The target was the PanZ acetyltransferase (GNAT) domain-containing protein from Enterobacteriaceae.

Target sequence: MRVTLTGDAGALDSLRVREITRRRGVGQYLLEEVMRDNPAVAHWWLADVGVEDHAVMTAFMQASGFREQSGGWGK

Starting minibinder sequence: SPSNNIALLALLLSRAPFGNVRMSEATQELARFFARLYNIRALEDRLKAVEREIREDPEYRDTYEKIRRILEEVIAEKKAAQ

Predicted complex (target, then binder):
């Protein structure tokens, strides 16, 4: 794992970790709210074409209860 | 059919119809969240598809217009960050 080791590295890493954690929480909160607001939707699906960071997207989708399906993630 | 079984925010980046999905503030913020995870080319391809739907499916024009604005916003944001 690479930690930023220049100057005020500890403070920068702390800010980046808080930002990343906040973004994941907001995304999962929003996804849960949208699914709750649309109970008639039987299937949820997201395409994986053109995803900038596939590992980050996969981790987020799997943590949200989605599974890999042909061409993306579905629930 | 897809319109009876599926209405997704992820449909923002697919060809499935948005028919019965409510475009609440939460839905729009989720669309922005996911759009930021895609590269500019994918967003531009999606924008073209959405613009086609606006012309060809007037029943859901208001929904597609909101998606179009979100795609344009995120594309501009990403281009500014290059």

All structures and binding outcomes here were computed by a predictive model, and none was measured in an experiment.

## Design 1

A10M+N20D+Y38F was predicted to destabilize the complex severely, and no reliable binding pose emerged. In the parent sequence, binder Tyr38 lay against target Val49, Gly50, Val51 and Met57 and hydrogen-bonded to the backbone of target Ala47. Phenylalanine lacks the hydroxyl for that bond, a plausible cause, although the other substitutions could have contributed.

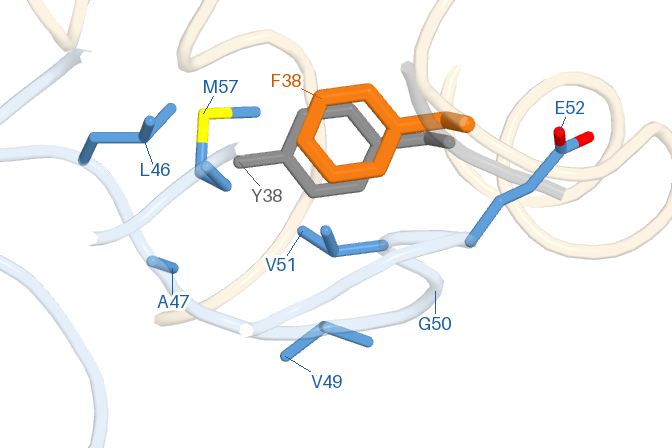
Y38F near target Ala47, Val49 and Met57, with the old side chain gray, the new one orange and target residues blue. Only one of the repeated predictions is pictured each time, with dashes for its possible hydrogen bonds; the text counts only contacts that most of the models share.

## Design 2

Computed binding went down with L9V+A10L+T27V. Binder Val27 packed more closely on target Val34 than threonine had, and Val9 brushed target Trp45. However, binder Leu10 lost alanine's light touch on target Leu46, and binder Arg22 lost its backbone hydrogen bond to target Asn38. The added hydrophobic contact apparently did not cover these losses.

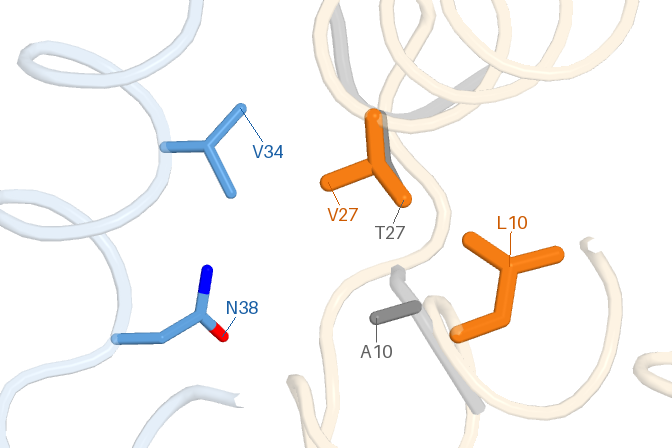
A10L and T27V with target Val34 and Asn38, the old binder overlaid on the new pose.

## Design 3

I6V+A7L+Y38S was predicted to destabilize the complex. Binder positions 6 and 7 had no stable target contact before or after. Ser38 only grazed target residues 49 to 52 and made no bond to Ala47, while binder Asn39 stopped packing on target Gly50. Serine has a hydroxyl, but probably lacked the reach and bulk to replace tyrosine.

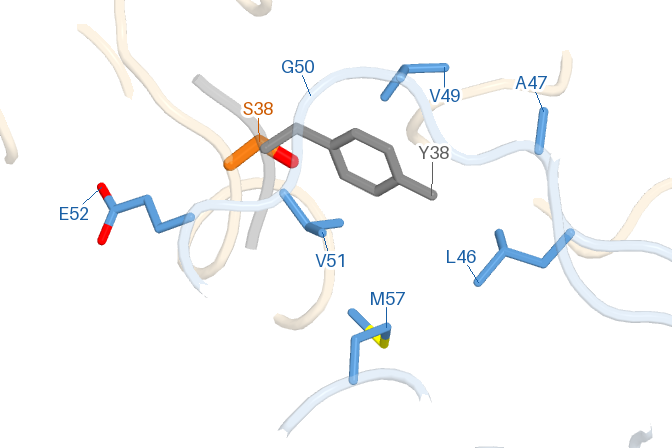
Y38S beside target Ala47, Val49, Gly50 and Val51.

## Design 4

With L30F+F33R+F34Y, computed binding fell steeply and the model found no dependable pose. All three positions lay in the binder's second helix. Leu30 had contacted target Leu30, Leu31 and Val34; Phe33, target Gly27 and Phe60; and Phe34, target Leu46, Met57, Phe60 and Met61. Adding bulk, a charge and a hydroxyl likely disrupted this hydrophobic patch, though their effects could not be separated.

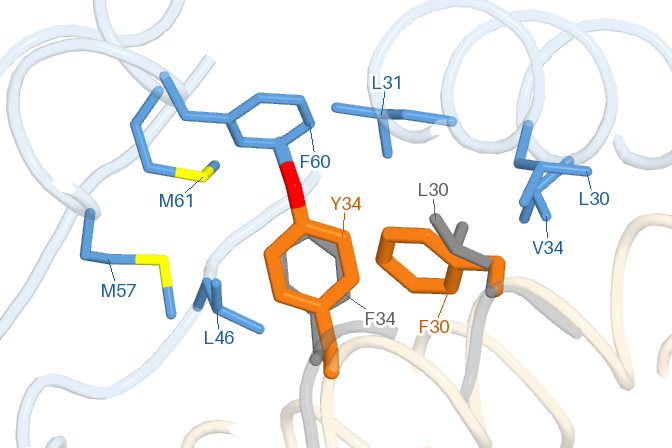
F34Y and L30F among target Leu30, Val34, Leu46, Phe60 and Met61.

## Design 5

L8F+A10M+K78E left computed binding essentially unchanged, so the parent sequence stayed. Binder position 8 traded packing on target Trp45 for a glancing contact with Trp44, Met10 skimmed target Trp45 and Leu46, and position 78 lost its salt bridge to target Glu52. The pose shifted, bringing binder Phe33 against target Arg23. The salt bridge appeared dispensable in this setting.

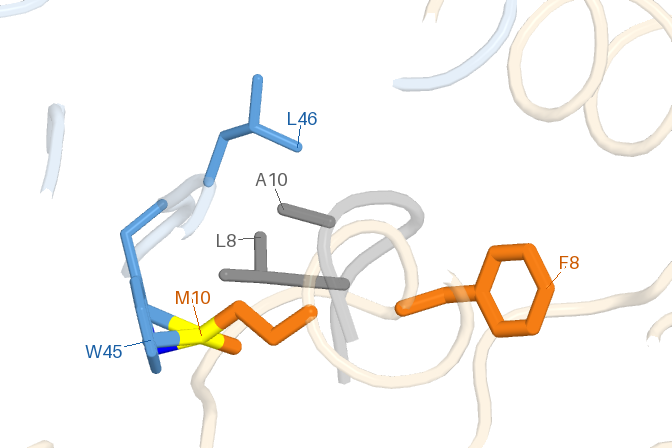
L8F and A10M near target Trp45 and Leu46, the old binder overlaid on the new pose.

## Design 6

The substitutions L8Y+A10W+E29F lowered computed binding. Binder Tyr8 and Phe29 kept their predecessors' partners, target Trp45 and Leu30, while Trp10 found no lasting contact. The binder shifted, and its Leu9 gained a backbone hydrogen bond with target Trp45. The aromatic rings thus recruited no new partners, but the contacts did not clearly explain the decline.

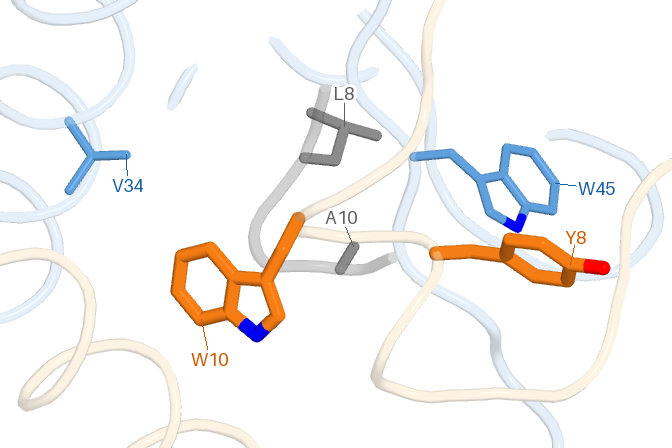
L8Y and A10W with target Val34 and Trp45, the old binder overlaid on the new pose.

## Design 7

N5S+L8N+A10S was predicted to leave the complex about as stable as before. Binder Ser5 formed backbone hydrogen bonds with target Ala42 and His43, Ser10 bonded to the backbone of target Ala47, and Asn8 still rested on target Trp45. New hydrogen bonds must repay the cost of displacing water, which may be why they brought no net gain. The substitutions were not kept.

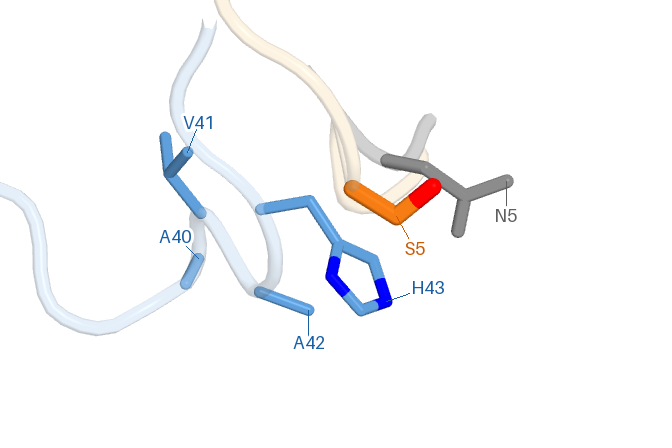
N5S beside target Val41, Ala42 and His43.

## Design 8

Computed binding dropped sharply for I6E+R22K+Y38F, which had no credible pose. Binder Ile6 had made no persistent contact, and Arg22 had bonded to target Asn38 through its backbone, which lysine could also do. Suspicion therefore fell again on removing the binder's Tyr38 hydroxyl, its link to target Ala47.

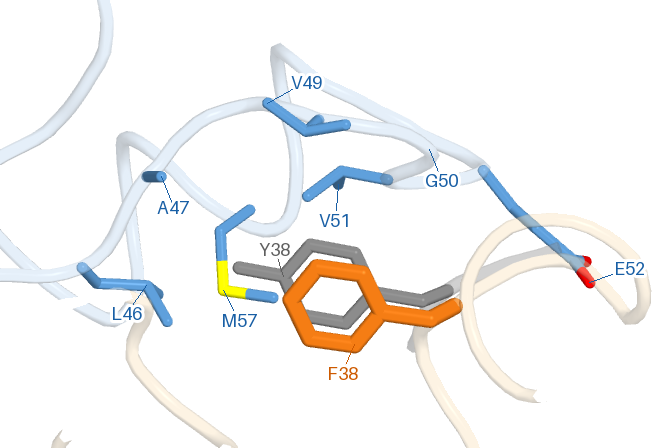
Y38F with target Leu46, Ala47, Val49 and Met57.

## Design 9

N5S+I6E+Y38F was predicted to be strongly destabilizing, and the binder's placement was again uncertain. Binder Asn5 had only brushed target Val41 and His43, and serine there had been tolerated in design 7. I6E could not be cleared, but Y38F was common to designs 1, 8 and 9, strengthening the inference that the bond to target Ala47 mattered.

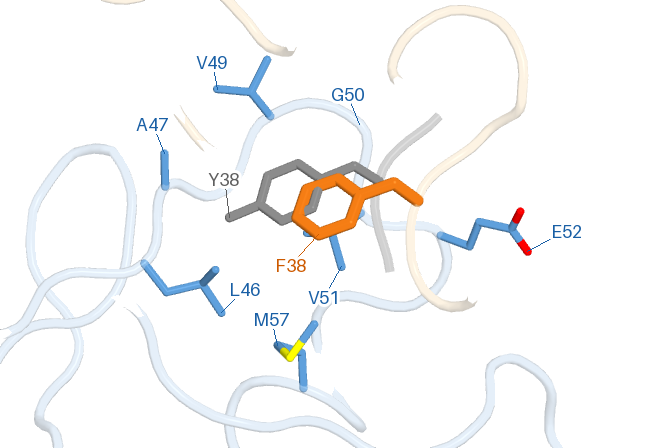
Y38F next to target Ala47, Gly50, Val51 and Met57.

## Design 10

L13G+R22K+N39V was predicted to stabilize the complex and became the parent sequence. Binder Val39 gave up asparagine's side-chain hydrogen bond to target Gly50, but kept the backbone bond and packed on both Gly50 and Glu52. Binder Lys22 preserved the bond to target Asn38, and Gly13, like leucine, made no stable contact.

In the binder's first helix, Ala7 gained packing on target Val41 and a backbone bond with His43, and Leu9 met target Trp44. Glycine's flexibility may have let this helix settle, though no single substitution could be credited.

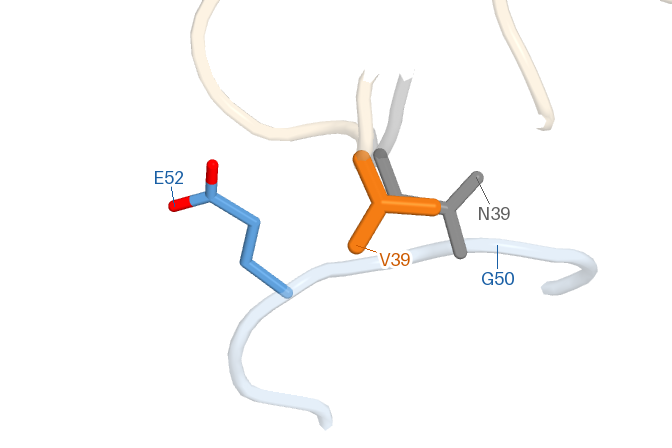
N39V against target Gly50 and Glu52.

## Design 11

Computed binding declined with L8F+E29W+V39H. Binder Trp29 extended its contacts from target Leu30 to Val26 and Gly27, and binder Leu30 also reached Gly27. But binder Ala26 and Phe33 lost target Glu33 and Gly27, respectively, and Phe8 only skimmed target Trp44 and Trp45. Binder His39 kept its backbone bond but no longer packed on target Gly50 or Glu52. The larger rings seemed to displace as much as they added.

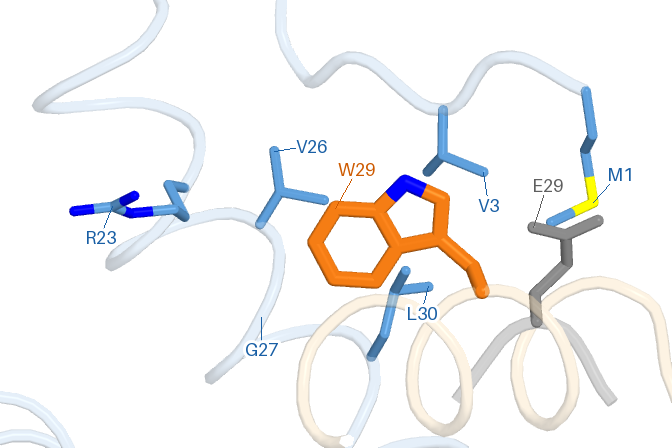
E29W near target Arg23, Val26, Gly27 and Leu30.

## Design 12

S1A+A7D+Y38A was predicted to destabilize the complex greatly, leaving no trustworthy pose. Binder Ser1 had been free of stable contacts, but Asp7 put a charge where alanine had packed on target Val41. Ala38 removed both the ring and the hydroxyl of the binder's tyrosine. Either change could have been responsible.

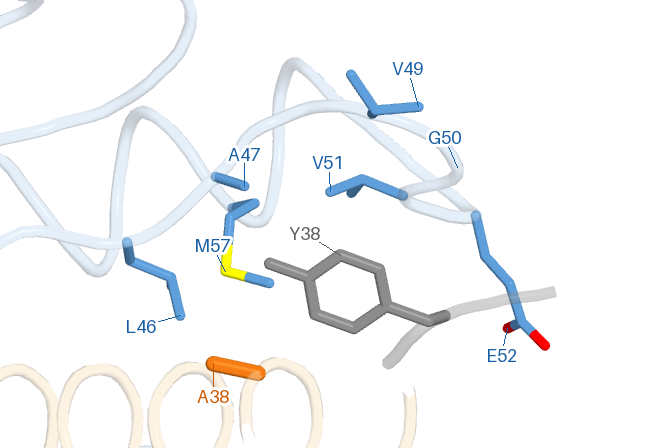
Y38A overlaid on the parent's pose, with target Ala47, Val49 and Met57.

## Design 13

K22T+L30W+L37F sent computed binding far down. Binder Thr22 and Phe37 kept the old contacts, Trp30 additionally reached target Leu46, and binder Phe33 and Phe34 gained partners. Meanwhile, binder Leu8, Leu9 and Ala26 lost target Trp45, Trp44 and Glu33, respectively. Extra bulk in the second helix may have pried other parts of the interface apart.

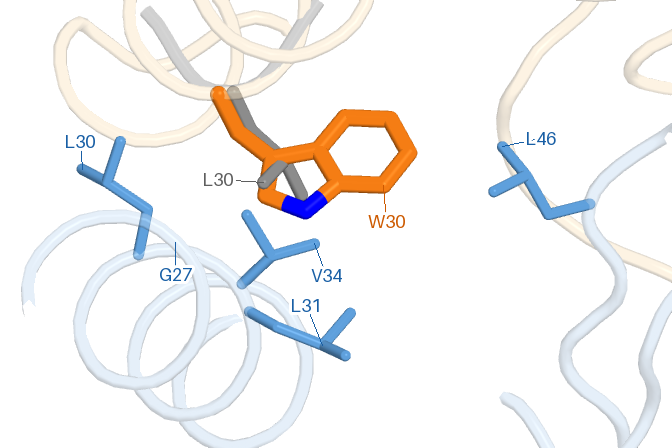
L30W among target Leu30, Leu31, Val34 and Leu46.

## Design 14

A large predicted destabilization followed K22L+Y38W+K78R. Binder Trp38 still packed on target Val49 and Val51, but lost Gly50, Met57 and the bond to Ala47, and binder Leu22 lost the bond to target Asn38. Binder Arg78 kept the salt bridge to target Glu52, yet it and binder Arg36 approached target Arg16 and Arg23, respectively. Both lost bonds and charge repulsion probably contributed.

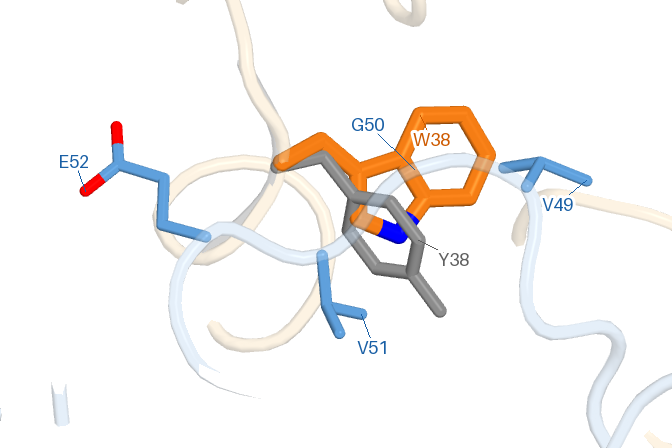
Y38W with target Val49, Gly50 and Val51, the old binder overlaid on the new pose.

## Design 15

Computed binding held roughly level with I6S+A10G+V39Q, which was not carried forward. Binder Ser6 loosened isoleucine's contact with target His43, and Gly10 exchanged packing on target Leu46 for a backbone bond with Trp45. Binder Gln39 reproduced valine's contacts, although Tyr38 stopped packing on target Gly50. These small gains and losses apparently balanced.

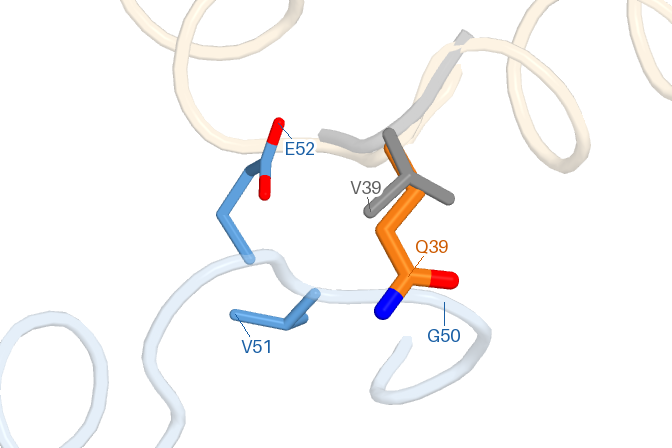
V39Q beside target Gly50, Val51 and Glu52.

## Design 16

Computed binding went up with V21L+S24T+T63N, making this the new parent sequence. Binder Leu21 kept valine's contact with target Trp44 and also packed on Asn38, while Thr24 lightly touched target Asp37. Binder Leu8 replaced Leu9 against target Trp44, and position 63 remained without stable contact. Leucine's longer reach offered a likely explanation, but it was not tested alone.

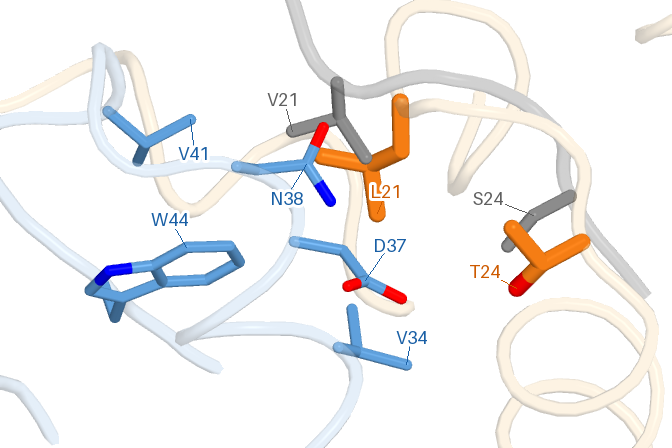
V21L and S24T near target Asp37, Asn38 and Trp44.

## Design 17

L30W+R36Y+L37F was predicted to destabilize the complex substantially. Binder Tyr36 removed an arginine lying close to target Arg23 and grazed Glu52. Binder Trp30 kept leucine's partners, Phe37 added target Val56, and the pose shifted. The contacts alone did not explain the drop, but L30W+L37F had also appeared in design 13, suggesting that this pair was too bulky.

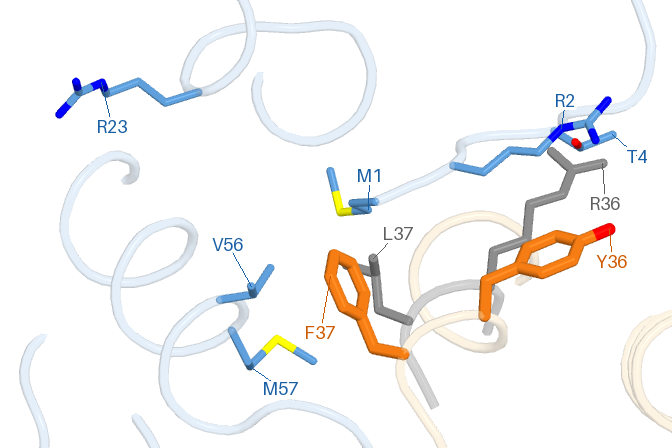
L37F and R36Y with target Arg23, Val56 and Met57.

## Design 18

A7Q+L12F+V39Q made no appreciable difference to computed binding and was not kept. Binder Gln39 added target Val51 to valine's contacts. Binder Gln7 touched target His43 more loosely than alanine had, Phe12 only brushed target Ala47, and binder Leu8 lost target Trp44. As in design 15, glutamine appeared acceptable at position 39.

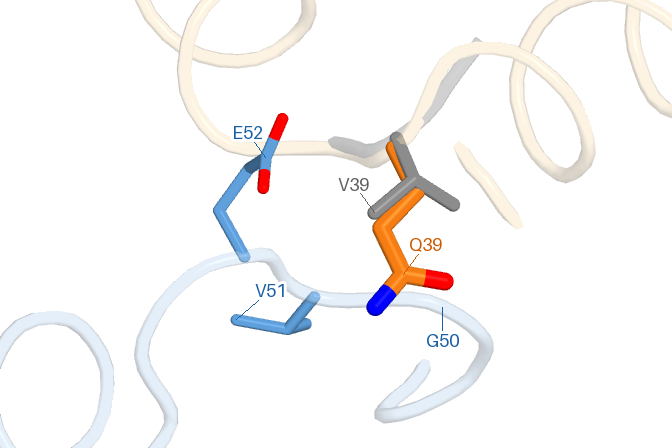
V39Q alongside target Gly50, Val51 and Glu52.

## What the predictions favor

Design 16 was the best overall, combining L13G+R22K+N39V with V21L+S24T+T63N. Its interface was modelled confidently, and its computed binding was far above the starting sequence's.

Final sequence: SPSNNIALLALLGSRAPFGNLKMTEATQELARFFARLYVIRALEDRLKAVEREIREDPEYRDNYEKIRRILEEVIAEKKAAQ

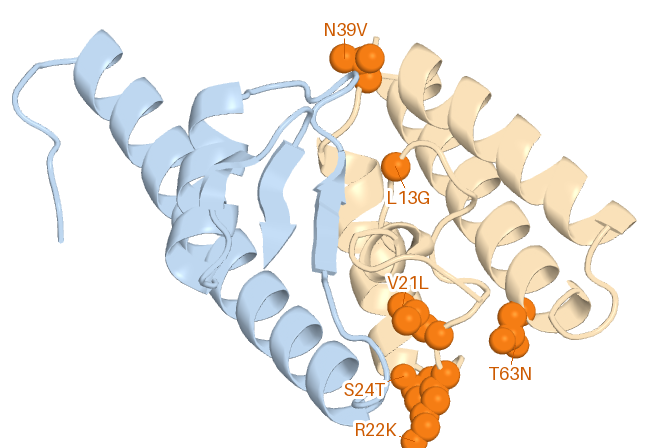
The final complex, with the target pale blue, the binder pale orange and side chains that differ from the start as orange spheres.

The predictions favor tyrosine at binder position 38, with its ring on target residues 49 to 51 and Met57 and its hydroxyl on the Ala47 backbone. Every design that replaced it lost computed binding, though always alongside other substitutions. They also favor binder Leu30, Phe33, Phe34 and Leu37 on the hydrophobic surface formed by target Leu30, Leu31, Val34, Leu46, Met57, Phe60 and Met61.

Around this core, the favored interface has backbone hydrogen bonds from binder positions 22, 37 and 39 to target Asn38, Glu52 and Gly50, respectively. Valine or glutamine suits binder position 39, leucine at 21 spans target Asn38 and Trp44, and leucine at 8 covers target Trp44 and Trp45. The binder's first helix tolerates more variation, and its Lys78 salt bridge seems optional.

The predictions argue against enlarging binder Leu30 and Leu37 together, adding polar groups to the hydrophobic core, or gaining a local contact at the expense of those that hold the rest of the binder in place.